The target is a zinc finger/thioredoxin putative domain-containing protein from Bradyrhizobium.

Target sequence: MSFVQIQCTRCKTMFRDRAGRLQDGYSRQCPCCEVVLFFADDAQHPFIKRAMQSARQARREQREAEAIRIAAPAEPRVAPRSRSSSTGRSRVLGRSE

Starting nanobody, numbered sequentially along the chain: QVQLVESGGGLVQAGGSLRLSCAVSGRISDPILFGWFRQAPGKEREFVAGIFANPNIEYVADSAKGRFTISRDNAKNSVYLQMDSLKPEDTALYYCAAQKNMYEFSFSDEDLYDYWGQGTQVTVSS

Structure prediction before any mutation:
């Protein structure tokens, strides 16, 4: 999950929220000063605009990374590796995260 | 262009309950924050509770926490303040108010509320 930084327009504190949540029409209360921030695609305030742009970029990057992973060939189960990556070895049955 | 009309005030014994209503008309579109304020004679007007719906965020002043509940009914264009366990010090003129801003809303900052009702009197006898 990707996070982006938000700066409160009132008290200037920095906090984070998930990029997936910061879409047009989202509201979030500042954790420090109780102000409610409203996020819109056409926002004029620099802090809101920056947060929305960062969230769009983070979502785009996540989609691109997922597309690359899905298109990659599967690794062979018995690949001859001289180290343990990921292998892993993996190790055969019983190696897992 | 938002009009607010309060109702539901009256006389009640200490420990009793009242439900205030605020009928909202005019250009009502989110984002909008509704608040309740009160003013006792000789005192400054003070924030009681507020509600912001998208997502639904509520904030209640410390003096009313656990006793008062704010709610909003979009189908009826109404905002409500349920007041339980009333005390004589809750006696005041209660106002409904609204903020229409673009990105920054504050529950307790009276100067951000552009629209105000005329108030409904609540009197709590001991």
């Amino acid at each position: 999950m990707s996070f982006v930084q938000i700066q409160c327009t009132r008290c200037k504190t920095m906090f984070r929220d998930r990029a997936g949540r910061l879409q047009d029409g989202y509201s979030r209360q500042c954790p420090c000063c109780e102000v409610v921030l409203f996020f819109a695609d056409d926002a004029q305030h620099p802090f809101i605009k920056r947060a929305m742009q960062s969230a769009r970029q983070a979502r785009r990057e996540q989609r691109e990374a997922e597309a690359i992973r899905i298109a990659a060939p599967a690794e062979p189960r018995v690949a001859p590796r001289s180290r343990s990556s990921s292998t892993g070895r993996s190790r055969v049955l019983g190696r897992s995260e | 262009q938002v009009q607010l009309v309060e109702s539901g005030g009256g006389l009640v014994q200490a420990g009793g309950s009242l439900r205030l209503s605020c009928a909202v008309s005019g250009r009502i579109s989110d984002p909008i924050l509704f608040g309740w304020f009160r003013q006792a004679p000789g005192k400054e007007r003070e924030f009681v509770a507020g509600i912001f719906a998208n997502p639904n965020i509520e904030y209640v002043a410390d003096s009313a926490k656990g006793r008062f509940t704010i709610s909003r009914d979009n189908a009826k264009n109404s905002v409500y303040l349920q007041m339980d366990s009333l005390k004589p010090e809750d006696t005041a003129l209660y106002y409904c108010a609204a903020q229409k801003n673009m990105y920054e809303f504050s529950f307790s900052d009276e100067d951000l509320y552009d629209y105000w009702g005329q108030g409904t009197q609540v009197t709590v006898s001991s």

Every structure and binding effect described here is a computer prediction, and none is measured.

Q: Should the nanobody mutant p.Phe52Val be considered a predicted gain-of-binding variant?

A: No, it is predicted to lose binding heavily, so the starting design remains the parent, the best design so far. Phe52, in the binder's CDR2, rests against the target's strand residues Ser27 and Val36. With valine there, no reliable complex emerges. The short side chain probably cannot cover the surface that the ring spans.

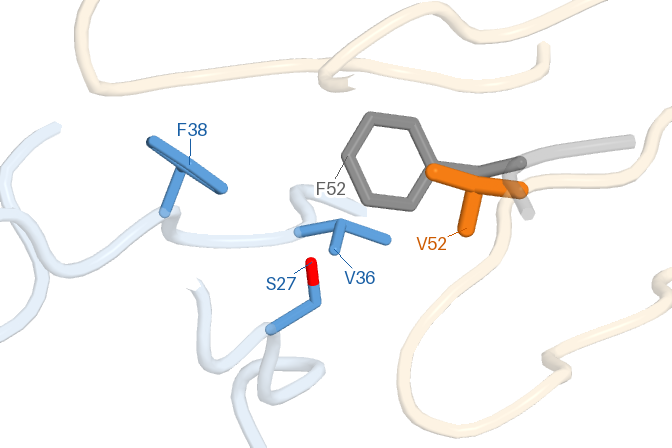
The p.Phe52Val swap, with the old side chain in gray, the new one in orange and target Ser27, Val36 and Phe38 in blue. The close-ups each come from a single predicted structure, whose polar contacts are dashed; the discussion ignores those that don't recur across predictions.

Q: Is predicted binding better after p.Phe52Gln, or not?

A: Not. It is far worse, and the parent stays. Glutamine reaches farther than valine, yet this mutant also lacks a convincing placement. A flexible, polar amide seems a poor substitute for a flat, hydrophobic ring against target Ser27 and Val36.

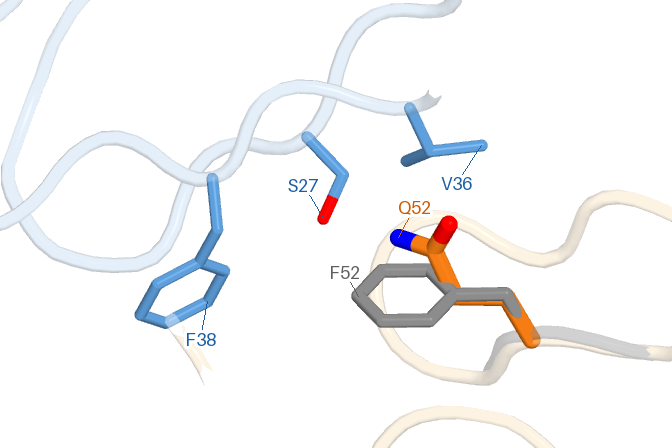
The p.Phe52Gln mutant laid onto the parent's pose, with target Ser27, Val36 and Phe38.

Q: Does the p.Pro31Leu mutant outperform the parent in modelled binding?

A: No, it underperforms by a wide margin and is dropped. Pro31, in CDR1, lies against target Phe38, whereas the leucine mutant has no dependable binding geometry. Both residues are nonpolar, which suggests that proline's compact shape or backbone restraint is what counts.

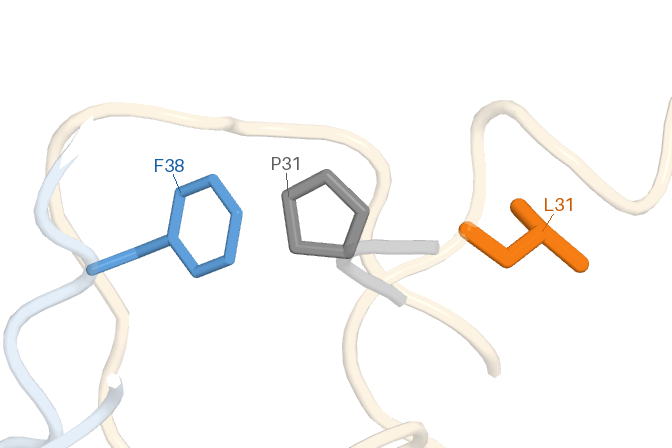
The p.Pro31Leu mutant laid onto the parent's pose, beside target Phe38.

Q: Should p.Pro55Asn be considered a gain-of-binding swap in the predictions?

A: No, computed binding falls sharply, and proline stays. In the parent, CDR2's Pro55 touches target Ser27. Asparagine could in principle hydrogen-bond to a serine, but the mutant cannot be placed with confidence. Removing the ring may cost both a snug contact and the shape of the loop.

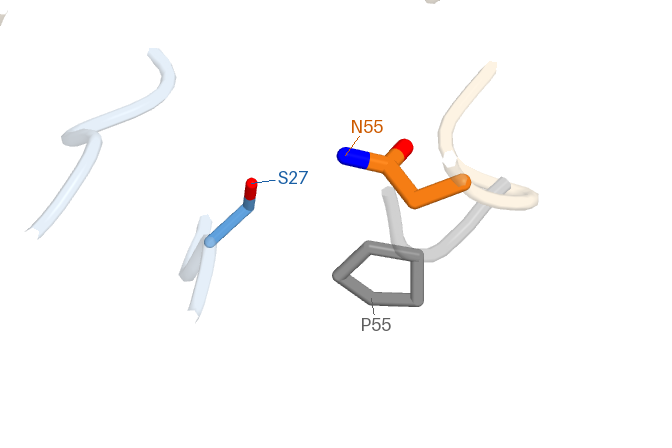
The p.Pro55Asn mutant superimposed on the parent's pose, with target Ser27.

Q: Is binding expected to be better after p.Asn101Pro, or not?

A: Better, yes, and this mutant becomes the parent. Neither asparagine nor proline at this CDR3 position keeps a steady contact with the target. Farther along the loop, however, the backbone of binder Ser108 gains a hydrogen bond to target Glu34. Proline restricts backbone rotation, so it may help indirectly by holding CDR3 in a shape that fits.

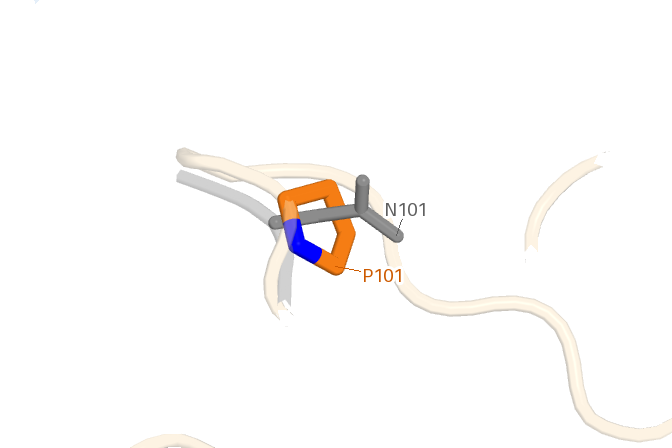
The p.Asn101Pro swap, with no target residue near enough to draw.

Q: Is the p.Phe52Ile mutant predicted to outperform this new parent at binding?

A: No, it greatly underperforms and is discarded. The ring's contacts with target Ser27 and Val36 give way to an uncertain complex. Isoleucine is hydrophobic and larger than valine, so greasiness alone appears insufficient. Together, the swaps at binder position 52 point to a need for a broad aromatic face.

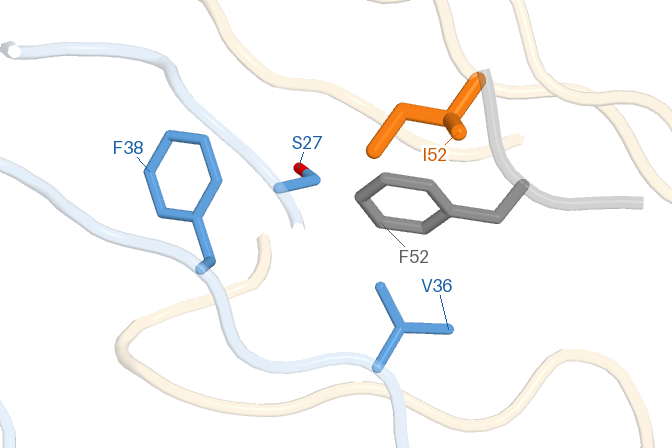
The p.Phe52Ile swap beside target Ser27, Val36 and Phe38.

Q: Should p.Glu104Val count as a computed gain-of-binding variant?

A: No, it suffers a large predicted loss, and glutamate stays. Binder Glu104, in CDR3, forms a salt bridge with target Arg10, hydrogen-bonds to target Thr9 and the Arg10 backbone, and nestles against Arg10 and Val35. Valine's side chain offers neither charge nor hydrogen bonding, which probably explains why no credible bound arrangement remains.

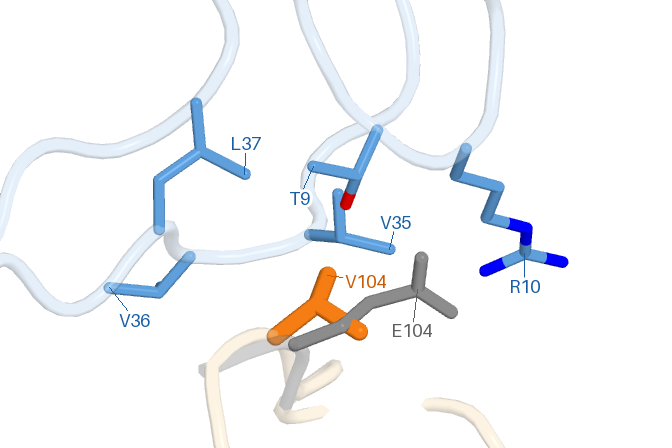
The p.Glu104Val swap among target Thr9, Arg10, Val35, Val36 and Leu37.

Q: Is modelled binding better after p.Ile28Thr, or not?

A: Not. It is much worse, and the parent is unchanged. Neither residue at this CDR1 position consistently reaches the target, although binder Phe107 stops leaning on target Glu34. The contacts do not readily explain so large a drop. A smaller, more polar residue may disturb the nanobody's own loop packing.

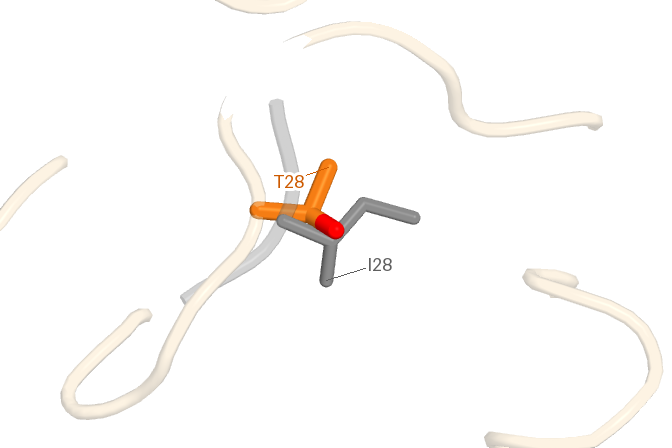
The p.Ile28Thr swap, with no target residue close enough to show.

Q: Does the p.Asn54Pro mutant outperform the parent in predicted binding?

A: No, it falls far short and is set aside. Asn54, in CDR2, only grazes target Gly25 and Ser27 in the parent, yet proline leaves the whole placement in doubt. Proline lacks a backbone NH and cannot adopt some turn shapes open to asparagine, so it may distort the loop that carries binder Phe52 and Pro55.

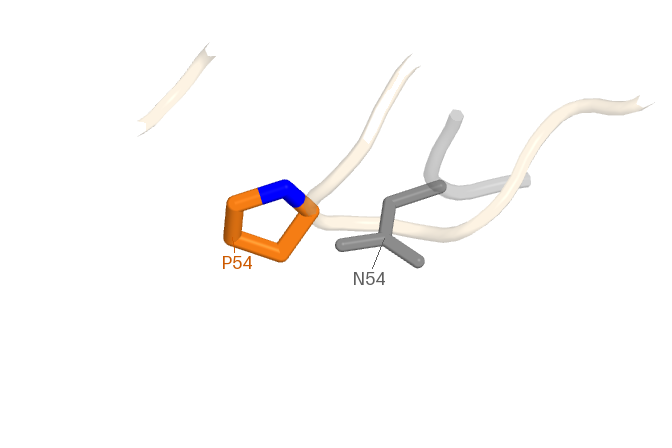
The p.Asn54Pro swap, with no target residue within drawing range.

Q: Should p.Ile57Val be considered a predicted gain-of-binding variant?

A: No, it is expected to lose a great deal of binding, so isoleucine stays. Binder Ile57, in CDR2, sits against target Val36, while the valine mutant finds no trustworthy fit. Valine keeps the branching and hydrophobicity but is a carbon smaller, suggesting that reach matters here.

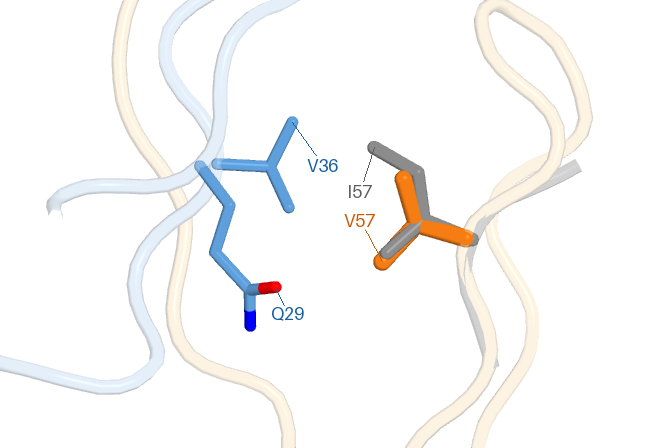
The p.Ile57Val mutant laid onto the parent's pose, with target Gln29 and Val36.

Q: Is computed binding better after p.Phe105Leu, or not?

A: Not. It is far worse, and the swap is dropped. Binder Phe105 makes a backbone-to-backbone hydrogen bond with target Val36 and presses against target Phe38. Leucine keeps the bond but settles against Val36 instead of Phe38. Packing also disappears between binder Ile57, Tyr103 and Phe107 and target Val36, Ile48 and Glu34, respectively. The meeting of aromatic rings probably helps seat the wider interface.

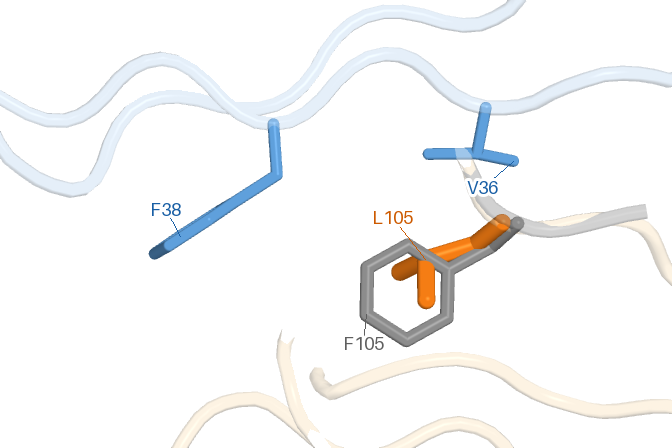
The p.Phe105Leu swap beside target Val36 and Phe38.

Q: Is the p.Glu104Ser mutant expected to outperform the parent at binding?

A: No, it underperforms severely, and the parent stands. The links from binder Glu104 to target Thr9, Arg10 and Val35 give way to a poorly defined complex. Serine can hydrogen-bond, but like valine it is short and uncharged. This site appears to need glutamate's length, its negative charge, or both.

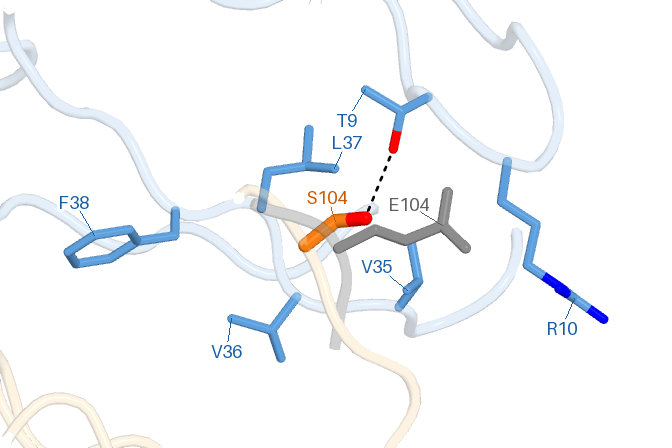
The p.Glu104Ser swap with target Thr9, Arg10 and Val35 through Phe38.

Q: Should p.Met102Arg be considered a gain-of-binding variant in the predictions?

A: Yes, it gains predicted binding and becomes the parent, carrying Pro101 along. Binder Met102, in CDR3, just brushes target Phe38 and Gln44. Arginine brushes only Phe38, and binder Tyr103 loses its contact with target Ile48, so the contacts do not account for the gain. A charged side chain may simply suit a position at the rim of the interface.

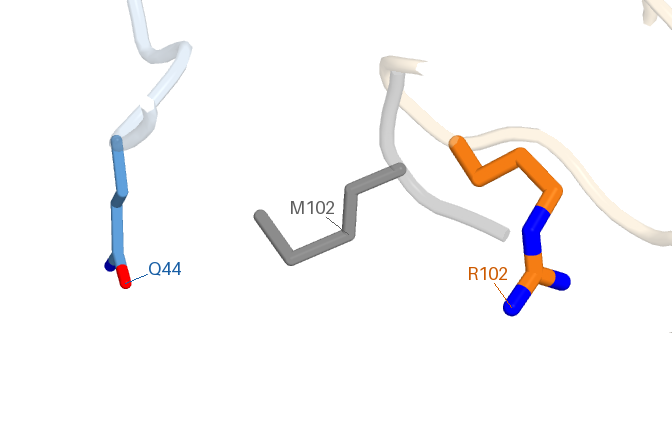
The p.Met102Arg swap near target Gln44.

Q: Is predicted binding better after p.Pro31Ile, or not?

A: Not. It is much worse, and proline is retained. Binder Pro31 still meets target Phe38 in the parent, but isoleucine, like leucine earlier, yields no reliable placement. This strengthens the inference that a bulkier hydrophobic chain cannot stand in for proline's small, rigid ring.

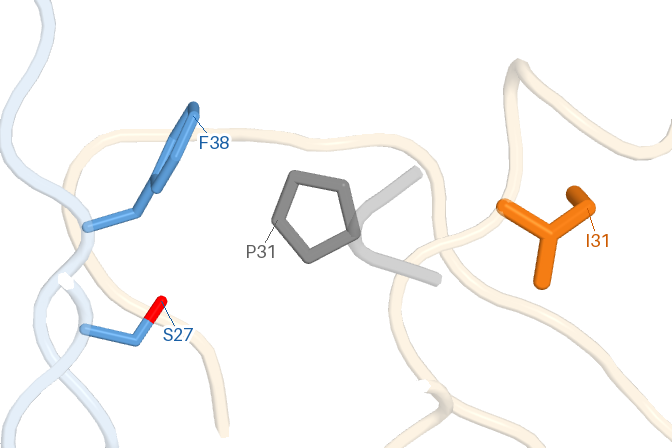
The p.Pro31Ile mutant superimposed on the parent's pose, with target Ser27 and Phe38.

Q: Does the p.Phe107Tyr mutant outperform the parent in computed binding?

A: No, it underperforms by a large margin and is not kept. Like binder Phe107, tyrosine lies against target Glu34 and hydrogen-bonds to it through the binder's backbone. It also reaches target Val36, while binder Ile57 picks up target Ser27. However, binder Glu104 loses its hydrogen bond to the backbone of target Arg10, binder Asp109 loses its salbridge-forming contact with that arginine, and binder Phe105 parts from target Phe38. Accommodating the added hydroxyl may shift CDR3, trading valuable interactions for lesser ones.

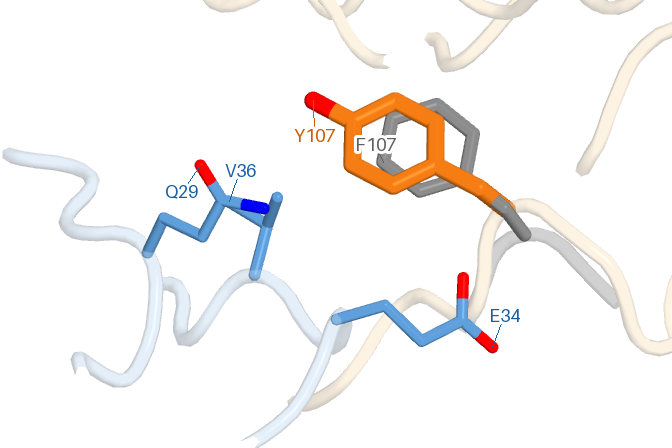
The p.Phe107Tyr swap with target Gln29, Glu34 and Val36.

Q: Should p.Leu33Ala count as a modelled gain-of-binding variant?

A: No, predicted binding drops steeply, and leucine stays. Leu33, in CDR1, has no lasting contact with the target, yet the alanine mutant has no convincing bound position. Direct contacts cannot explain this, though leucine may support neighboring binder loops from within.

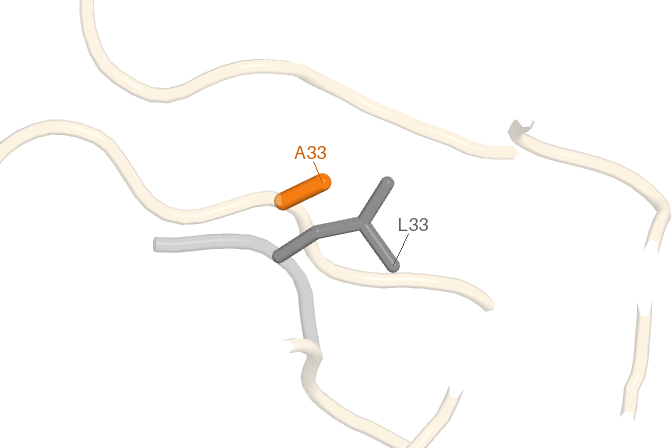
The p.Leu33Ala swap, with no target residue close enough to appear.

The best design overall carries p.Asn101Pro and p.Met102Arg. Its predicted binding is far better than that of the starting nanobody, and its interface is modelled with confidence.

Final sequence: QVQLVESGGGLVQAGGSLRLSCAVSGRISDPILFGWFRQAPGKEREFVAGIFANPNIEYVADSAKGRFTISRDNAKNSVYLQMDSLKPEDTALYYCAAQKPRYEFSFSDEDLYDYWGQGTQVTVSS

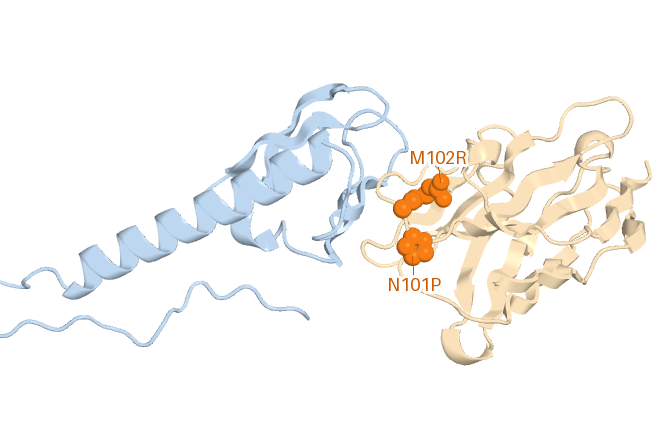
The whole final complex, with the target in pale blue, the binder in pale orange and the binder's Pro101 and Arg102 side chains as orange spheres.

The predictions favor a binder that pairs its CDR3 backbone with the target's strand, through binder Tyr103 to target Phe38 and binder Phe105 to target Val36. Around that pairing they favor closely fitting nonpolar side chains on the binder: phenylalanine at 105 and proline at 31 against target Phe38, phenylalanine at 52 over target Ser27 and Val36, proline at 55 beside Ser27, and isoleucine at 57, which ends up against target Gln29.

At the target's loops, they favor acidic binder residues, Glu104 and Asp109, facing target Arg10. Target Glu34 takes hydrogen bonds from binder Tyr59, Ser106, Ser108 and the backbone of 107, where phenylalanine is preferred to tyrosine. Binder positions 59, 103, 106, 108 and 109 are never swapped, so their roles rest on modelled contacts alone.

The predicted gains come from binder positions with little or no direct contact, with proline favored at 101 and arginine at 102. Such positions are not automatically free to change, as Ile28, Leu33 and Asn54 show. Above all, the predictions argue against replacing the binder's contacting prolines, removing its aromatic rings at 52 and 105, adding a hydroxyl at 107, shortening Ile57, or exchanging Glu104 for a short, neutral residue.